Side-chain changes in a nanobody directed at a Kp4 domain protein

The nanobody studied here covers a helical face, and the loops beside it, on a killer toxin Kp4 domain-containing protein from Pleosporales. All structures and binding effects described are predicted by computation, and none has been measured in the laboratory.

Target sequence: MHFSTPIIGAILAFGAQVSAKGINCEGSSNCGLITANLQQIVDKAQNVGDYYVFKNGEHIACIQGGGTAQGSLCAFLQGTAGVEGWKVKQLLGFIKDHGCKKCGSVPRDYPNHNDINYSGQLTVNWVQ

Starting nanobody: EVQLVESGGGLVQAGGSLRLSCVASGITISGRYLAWYRQPPGNERDWVATIGKTTTMYADSVKGRFTVSRDNAKNTLYLQMNSLEPEDTATYYCWDYGSKIWGQGTLVTVSS

Folding the sequences together gives this model.
Amino acid sequence: MHFSTPIIGAILAFGAQVSAKGINCEGSSNCGLITANLQQIVDKAQNVGDYYVFKNGEHIACIQGGGTAQGSLCAFLQGTAGVEGWKVKQLLGFIKDHGCKKCGSVPRDYPNHNDINYSGQLTVNWVQ
Amino acid sequence: EVQLVESGGGLVQAGGSLRLSCVASGITISGRYLAWYRQPPGNERDWVATIGKTTTMYADSVKGRFTVSRDNAKNTLYLQMNSLEPEDTATYYCWDYGSKIWGQGTLVTVSS
């Protein structure tokens, strides 16, 4: 088994290029098995303080899943941190406007940069 | 050329109401992400409200008192401000996320 190490001064393209990934409605297969929905997350997130600063992975809002899957539907940051509550509210609104019903993700700098690899994302997904 | 022109600011007593307008040219506002921001005297520009295709979102300080809307036929964004407080005193700007253009602002002064 060989570990690939990035080389300073020479940028090697890994075997798979990192592709842009924009706003989407993807998530766990459990997203289809729960009765909790994105609108409930958007509504609950309205109670988040505008100046509260979220850490990576910190749950912003959760709704117990319901239906046949145990767990919850939760919103949280991935690949980024330091996003204030007012911005989180905007980002959740973008996911809803995209047409997502349950799960989905939005790049932190959407719509100016529609690529999660630029600055990470906010995601709404099923969690255990 | 994209231009956003705010109007409707003025002096109003606390508890009063005011409607701001933002007329756009060079873009069609239908379906766009647009926002209102405000800059209190001596402070940074703060987010007030955002309107998208099917959603509206509001800052804590204005929730329940302010309503953002648009009239696509007039290419105009509105901010209805009710139950105004002295803390709402600021220059109000509209913002287009797509073009990254600000308007020039309209001053709202709320007296006690």
């Amino acid at each position: 088994m060989h570990f690939s190490t990035p080389i300073i001064g020479a940028i090697l393209a890994f075997g798979a290029q990192v592709s842009a990934k924009g706003i989407n409605c993807e998530g766990s297969s459990n997203c289809g098995l729960i009765t909790a929905n994105l609108q409930q997350i958007v509504d609950k997130a309205q109670n988040v303080g505008d100046y509260y600063v979220f850490k990576n992975g910190e749950h912003i809002a959760c709704i117990q899943g319901g239906g046949t899957a145990q767990g919850s539907l939760c919103a949280f940051l991935q690949g980024t941190a330091g996003v204030e509550g007012w911005k989180v509210k905007q980002l959740l609104g973008f996911i809803k406007d995209h047409g997502c019903k349950k799960c989905g993700s939005v790049p932190r700098d959407y719509p100016n940069h529609n690529d999660i690899n630029y600055s990470g994302q906010l995601t709404v997904n099923w969690v255990q | 050329e994209v231009q956003l022109v705010e109007s409707g600011g003025g002096l109003v007593q606390a508890g009063g109401s005011l409607r701001l307008s933002c007329v756009a040219s060079g873009i069609t506002i239908s379906g766009r992400y647009l926002a209102w921001y405000r800059q209190p005297p001596g402070n940074e520009r703060d987010w007030v409200a955002t309107i998208g295709k099917t959603t509206t979102m509001y800052a804590d300080s204005v929730k329940g008192r302010f309503t953002v809307s648009r009239d696509n036929a007039k290419n105009t964004l509105y901010l209805q401000m009710n139950s105004l407080e002295p803390e709402d005193t600021a220059t109000y700007y509209c913002w287009d996320y797509g073009s990254k253009i600000w308007g020039q602002g309209t001053l709202v002064t709320v007296s006690s």

Residues are numbered sequentially along each chain, not by an antibody convention. At the outset, the binder's CDR1 and CDR2 meet the target around Asp97, its CDR3 lies against Gln90, Phe94, Pro111 and Asn112, and its framework reaches Gln46, Asp50, Trp86 and Lys89. Every change is made in the binder, and each variant is compared with the working design, the best found up to that point.

1. The first variant changes lysine 53 to arginine in CDR2 and lysine 100 to asparagine in CDR3. Lys53 rests on the target's Asp97 and makes a backbone hydrogen bond to it, while Lys100 touches the target's Asn112. The variant is predicted to underperform the starting design by a wide margin. No reliable pose emerges, so the two effects cannot be separated, and both lysines stay.

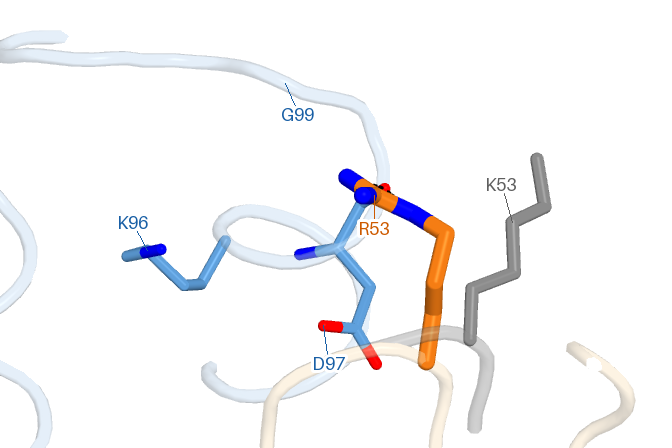
Lysine 53 to arginine beside the target's Lys96, Asp97 and Gly99, with the old side chain gray, the new one orange and target residues blue. Each close-up shows one of several predicted models, with close polar atoms joined by dashes; a bond that most other predictions lack is treated as absent in the text.

2. Lysine 53 to arginine is now paired with threonine 55 to glycine. Thr55, also in CDR2, hydrogen-bonds to the target's Asp97 and lies against it and Lys96. The modelled complex seems much more loosely bound, and its arrangement is uncertain. Glycine removes the side chain and makes the loop more flexible, which may contribute, though the arginine could equally be responsible.

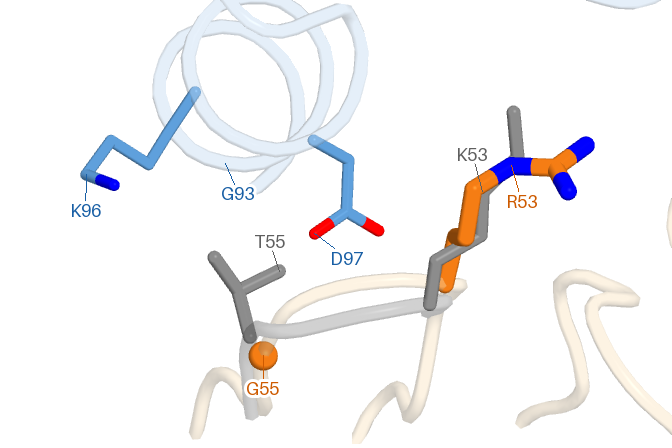
Threonine 55 to glycine and lysine 53 to arginine, near the target's Gly93, Lys96 and Asp97.

3. This variant changes threonine 50 to alanine and glycine 52 to leucine, CDR2 residues that only graze the target's Gln90 and Asp97, respectively. Predicted binding comes out weaker than for the working design. Without a dependable pose the cause is open, but leucine may need more room than the glycine site offers.

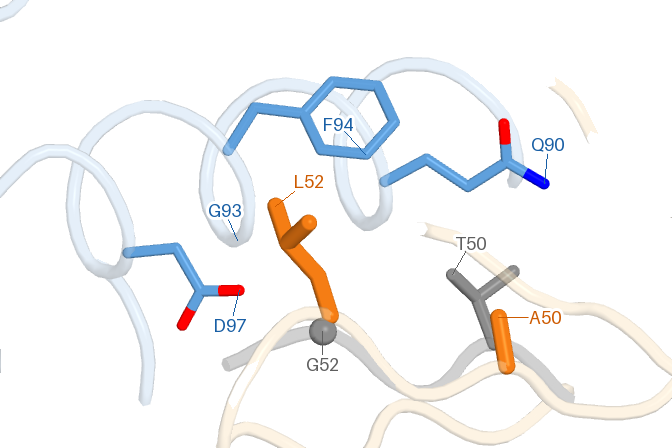
Glycine 52 to leucine and threonine 50 to alanine, with the target's Gln90, Gly93, Phe94 and Asp97.

4. The changes are tyrosine 33 to tryptophan and threonine 50 to serine. Tyr33, in CDR1, lies on the target's Phe94, Asp97 and Tyr110, and Thr50 brushes Gln90. The variant is predicted to bind better and becomes the working design. Trp33 covers the target's Gly93, Phe94 and Asp97, while Ser50 still only brushes Gln90. Elsewhere, the binder's Thr55 loses its packing and Tyr97 its backbone bond to the target's Asn112. The broad indole plausibly suits the flat patch that Gly93 leaves on the helix, although the serine may share the credit.

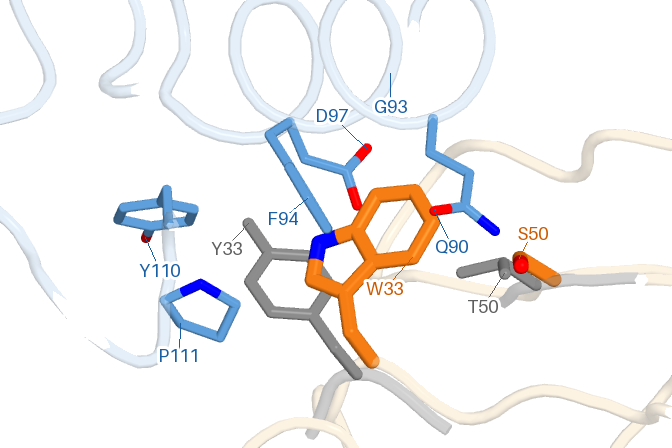
Tyrosine 33 to tryptophan and threonine 50 to serine, with the target's Gln90, Gly93, Phe94, Asp97 and Tyr110.

5. Next come glycine 52 to threonine and tyrosine 97 to histidine. Gly52 skims the target's Asp97, while the binder's Tyr97, in CDR3, hydrogen-bonds to Gln90 and sits against Gln90, Phe94 and Pro111. Of the two designs, the working design is by far the better predicted binder. The variant cannot be placed with confidence. Crowding at position 52, or a smaller, more polar ring on a largely hydrophobic patch, could account for this.

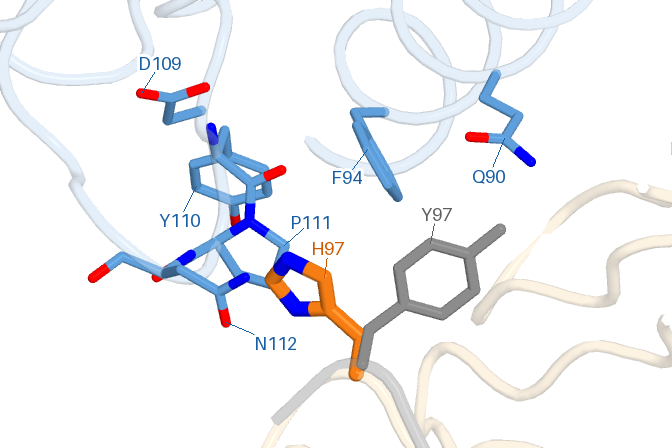
Tyrosine 97 to histidine, facing the target's Gln90, Phe94, Pro111 and Asn112.

6. This variant changes lysine 53 to asparagine and threonine 54 to arginine. Both original residues make backbone hydrogen bonds to the target's Asp97, and Thr54 also bonds through its side chain. In the prediction, the variant falls far short of the working design and finds no settled pose. A short hydroxyl side chain may fit this aspartate better than a long charged one.

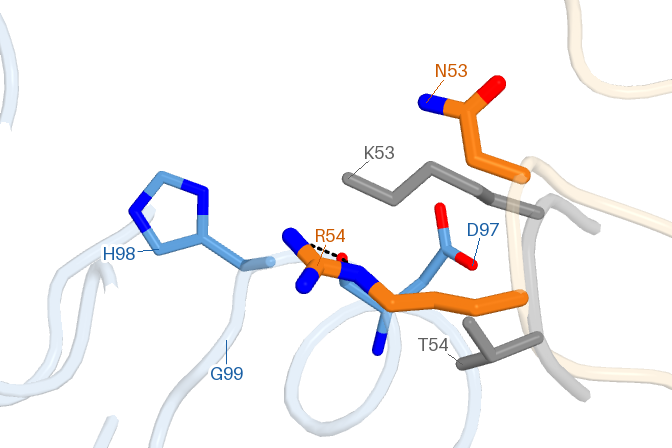
Threonine 54 to arginine and lysine 53 to asparagine, near the target's Asp97, His98 and Gly99.

7. Here the changes are tryptophan 33 to tyrosine and, in CDR2, methionine 57 to leucine. Trp33 covers the target's Gly93, Phe94 and Asp97, and Met57 leans on Lys89. The computed complex seems far more loosely bound, with no trustworthy pose. Tyrosine served at position 33 in the starting design, so the branched leucine, or tyrosine in combination with Ser50, may be part of the problem.

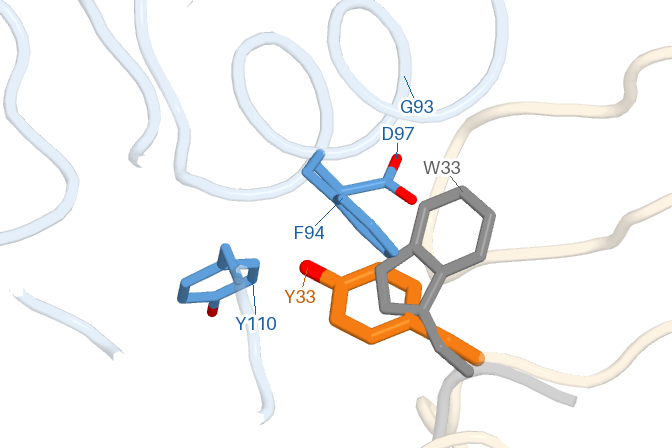
Tryptophan 33 to tyrosine, with the target's Gly93, Phe94, Asp97 and Tyr110.

8. Tryptophan 33 to methionine is combined with threonine 54 to lysine, altering two residues that contact the target's Asp97. Predicted binding comes out much weaker. Met33 touches the target's Gly93 and Phe94 but misses Asp97, and Lys54 rests on Lys96, retaining only the backbone bond to Asp97. The binder's Thr55 and Met57 gain packing, which apparently cannot offset the reduced hold on the aspartate.

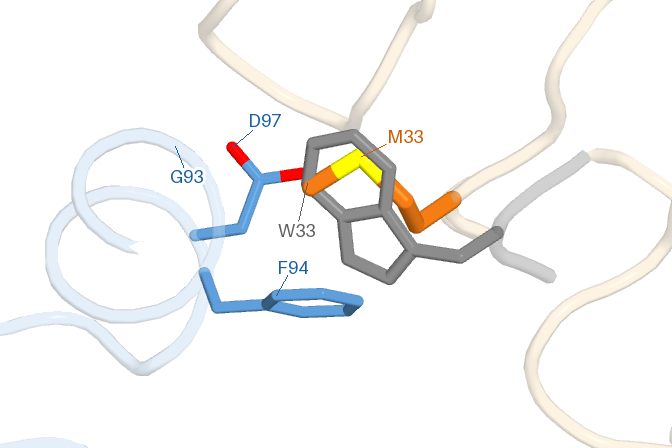
Tryptophan 33 to methionine, against the target's Gly93, Phe94 and Asp97.

9. The variant changes tryptophan 33 to leucine and methionine 57 to glutamine, residues that lie on the target helix around Phe94 and at Lys89, respectively. It is predicted to bind worse, and it adopts a different pose. Leu33 meets the target's Ile116 and Gly120 and makes a backbone bond to Asn117, while Gln57 merely grazes Thr80, Ala81 and Arg108. Losing the large ring may remove an anchor for the original orientation.

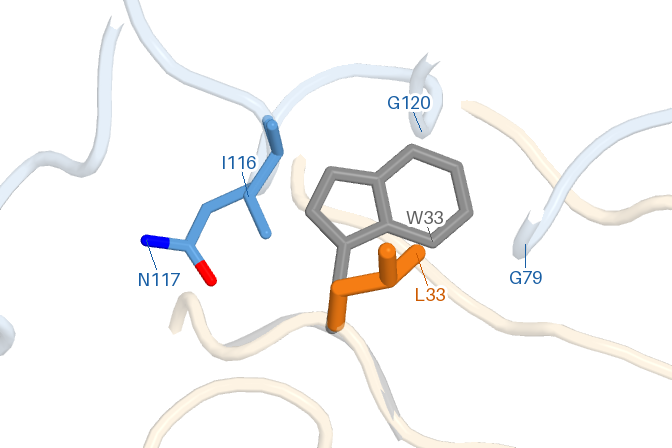
Tryptophan 33 to leucine, superposed near the target's Gly79, Ile116, Asn117 and Gly120.

10. The changes are tryptophan 33 to phenylalanine and threonine 55 to isoleucine. Trp33 lies over the target's Asp97 and its neighbours, and Thr55 hydrogen-bonds to that aspartate. The working design is much the better predicted binder of the two. The variant has no well-defined pose, perhaps because shrinking the ring and removing a hydroxyl together take too much from one site.

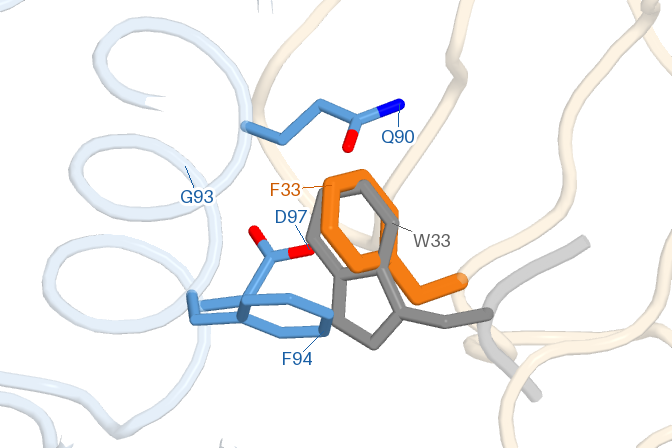
Tryptophan 33 to phenylalanine, with the target's Gln90, Gly93, Phe94 and Asp97.

11. This variant changes threonine 55 to arginine and glycine 98 to arginine. Thr55 bonds to the target's Asp97, whereas Gly98, in CDR3, has no lasting contact. The variant is predicted to underperform the working design badly, and its placement is unresolved. Arginine at position 55 would bring bulk and positive charge near the target's Lys96, a possible source of repulsion.

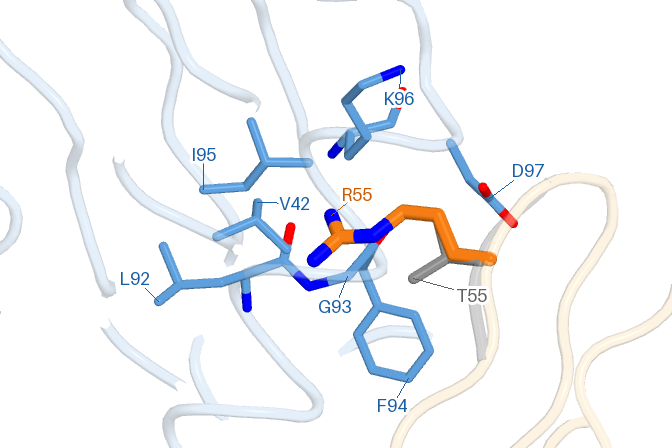
Threonine 55 to arginine, near the target's Val42, Gly93, Lys96 and Asp97.

12. Serine 50 to lysine is tested with tyrosine 97 to methionine. Ser50 brushes the target's Gln90, and Tyr97 contacts Gln90, Phe94 and Pro111. The modelled complex seems much more loosely bound and yields no credible pose. Lysine may be too long for its site, and flexible methionine may be a poor substitute for a flat ring.

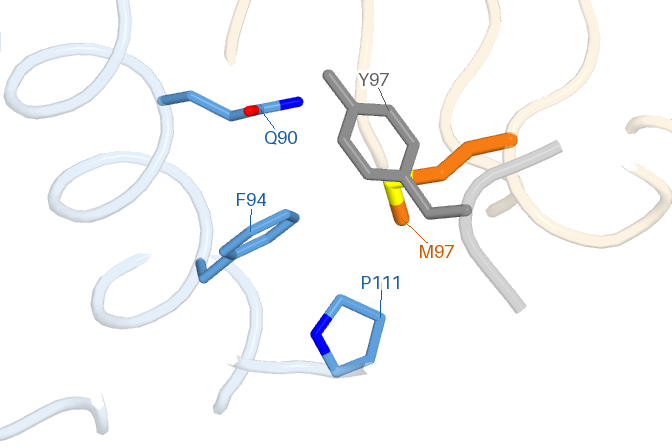
Tyrosine 97 to methionine, with the target's Gln90, Phe94 and Pro111.

13. The changes are tyrosine 97 to phenylalanine and glycine 98 to asparagine. Tyr97 lies on the target's Gln90, Phe94 and Pro111 and hydrogen-bonds to Gln90, while Gly98 has no steady partner. Predicted binding comes out stronger, and this becomes the working design. Phe97 preserves the packing without the hydrogen bond, and Asn98 makes no persistent contact. The target's Gln90 now bonds to the binder's Ser50 and packs with Trp33 in place of Trp47, while Thr55 loses its backbone bond to the target's Asp97. The ring thus seems to matter more than its hydroxyl, though an indirect effect of Asn98 remains possible.

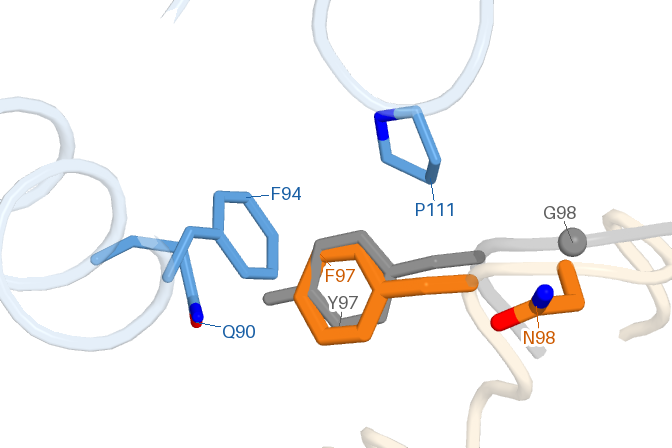
Tyrosine 97 to phenylalanine and glycine 98 to asparagine, with the target's Gln90, Phe94 and Pro111.

14. This variant changes glycine 52 to arginine and tyrosine 58 to serine, both in CDR2. Gly52 lightly touches the target's Asp97, and Tyr58 does the same at Gln46 and Lys89. The variant is predicted to bind far worse and lacks a reliable pose. As with leucine and threonine, this suggests little room for a side chain at position 52.

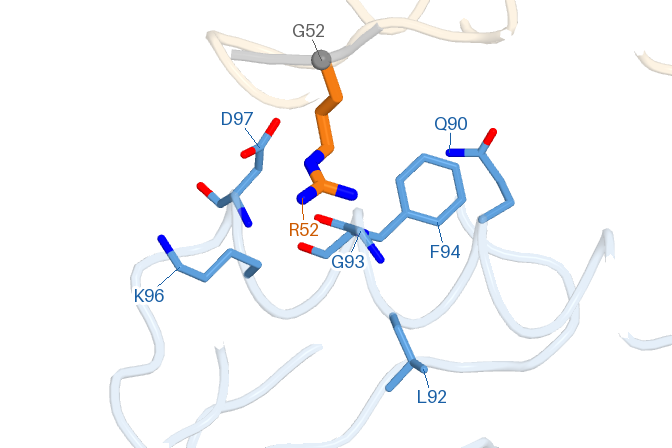
Glycine 52 to arginine, near the target's Gly93, Phe94, Lys96 and Asp97.

15. Threonine 55 to isoleucine is now paired with tyrosine 58 to histidine. Thr55 hydrogen-bonds to the target's Asp97, and Tyr58 skims Gln46 and Lys89. The better predicted binder is the variant, which becomes the working design. Ile55 gives up the hydrogen bond and settles on the target's Gly93 and Lys96, while His58 has no steady contact. Nonpolar packing against the helix and the lysine's hydrocarbon stem may explain the gain, though the histidine's share is unknown. The result for variant 10 therefore probably reflects Phe33 or the different background.

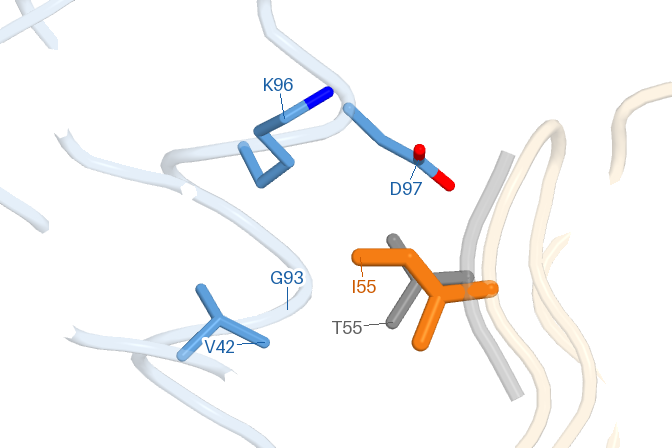
Threonine 55 to isoleucine, with the target's Val42, Gly93, Lys96 and Asp97.

16. The changes are serine 50 to asparagine and lysine 100 to methionine. Ser50 hydrogen-bonds to the target's Gln90, and Lys100 rests on Asn112. The variant is predicted to underperform the working design. Both new residues reproduce those contacts, but the binder's Trp33 no longer packs on Gln90, possibly because the larger asparagine disturbs their fit.

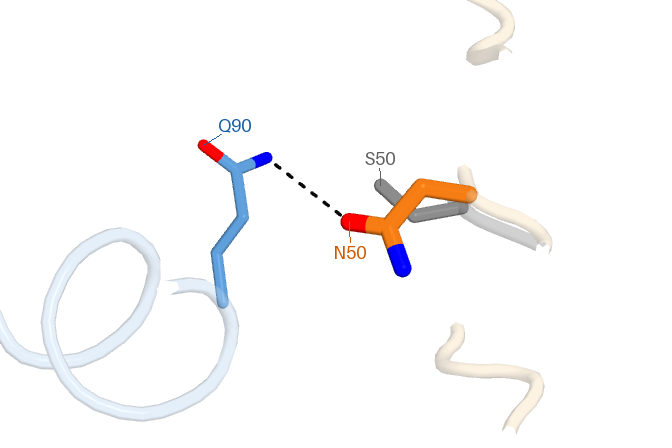
Serine 50 to asparagine, beside the target's Gln90.

17. This variant changes serine 50 to threonine and lysine 53 to arginine, residues bonded to the target's Gln90 and Asp97, respectively. The computed complex seems far more loosely bound. Thr50 keeps its bond, and Arg53 even adds one to the backbone of Asp97. However, the binder's Trp33 loses the target's Gln90, and Ile55 loses Lys96. The lost packing may outweigh the added bond, but the contacts do not fully explain so large a decline.

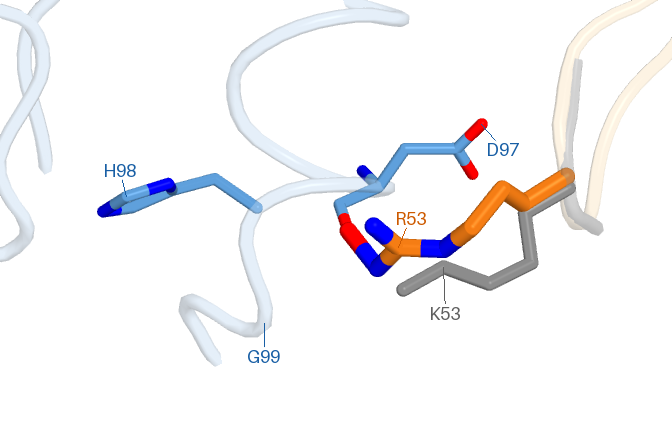
Lysine 53 to arginine, with the target's Asp97, His98 and Gly99.

18. Tryptophan 33 to leucine is combined with threonine 54 to lysine. Trp33 now spans the target's Gln90, Gly93, Phe94 and Asp97, and both it and Thr54 hydrogen-bond to Asp97. Predicted binding comes out about equal, and the working design is retained. The pose is different: Leu33 contacts the target's Asn117, while Lys54 forms a salt bridge with Asp109 and lies along Tyr118, backbone bonded to backbone. These new contacts may compensate for the old ones, so the tie does not show that the original site tolerates either change.

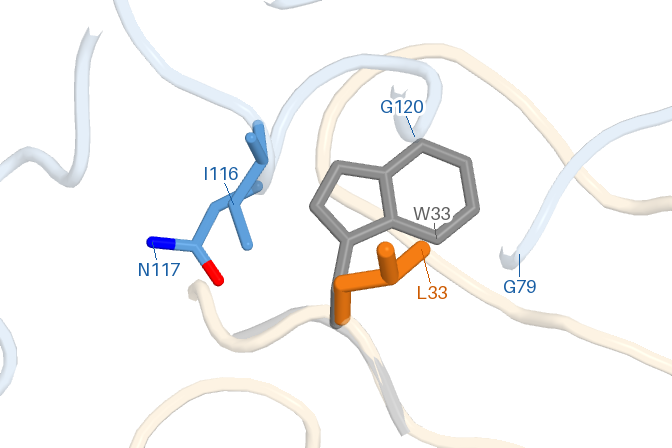
Tryptophan 33 to leucine, superposed with the target's Gly79, Ile116, Asn117 and Gly120.

The best design overall is variant 15, which carries Trp33, Ser50, Ile55, His58, Phe97 and Asn98. It is predicted to bind far better than the starting nanobody, and its interface is modelled with confidence.

Final nanobody: EVQLVESGGGLVQAGGSLRLSCVASGITISGRWLAWYRQPPGNERDWVASIGKTITMHADSVKGRFTVSRDNAKNTLYLQMNSLEPEDTATYYCWDFNSKIWGQGTLVTVSS

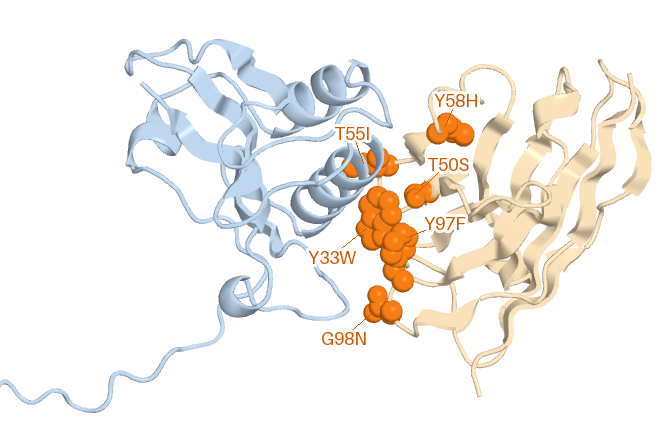
The final complex, with the target pale blue, the binder pale orange and side chains that differ from the start as orange spheres.

Against this target, the predictions favor broad packing on the helix from Gln90 to Asp97, supported by short polar side chains. In the binder, this means tryptophan at 33 over the target's Gly93 and Phe94, phenylalanine at 97 against Phe94 and Pro111, and isoleucine at 55 on Gly93 and Lys96. Ser50 supplies a hydrogen bond to the target's Gln90, and Lys53 and Thr54 hold Asp97. Around this core, the binder's Met57 rests on Lys89 and Gln90, and Lys100 on Asn112. The framework contacts, never varied, include Trp47 on the target's Trp86 and a salt bridge from Asp60 to Lys89.

The predictions argue against any side chain at binder position 52, anything larger than serine at 50, arginine at 53 or 55, and histidine or methionine at 97. Smaller residues at 33 and long basic ones at 54 accompany either weaker predicted binding or a different pose. Because every variant combines two changes, these preferences remain inferences.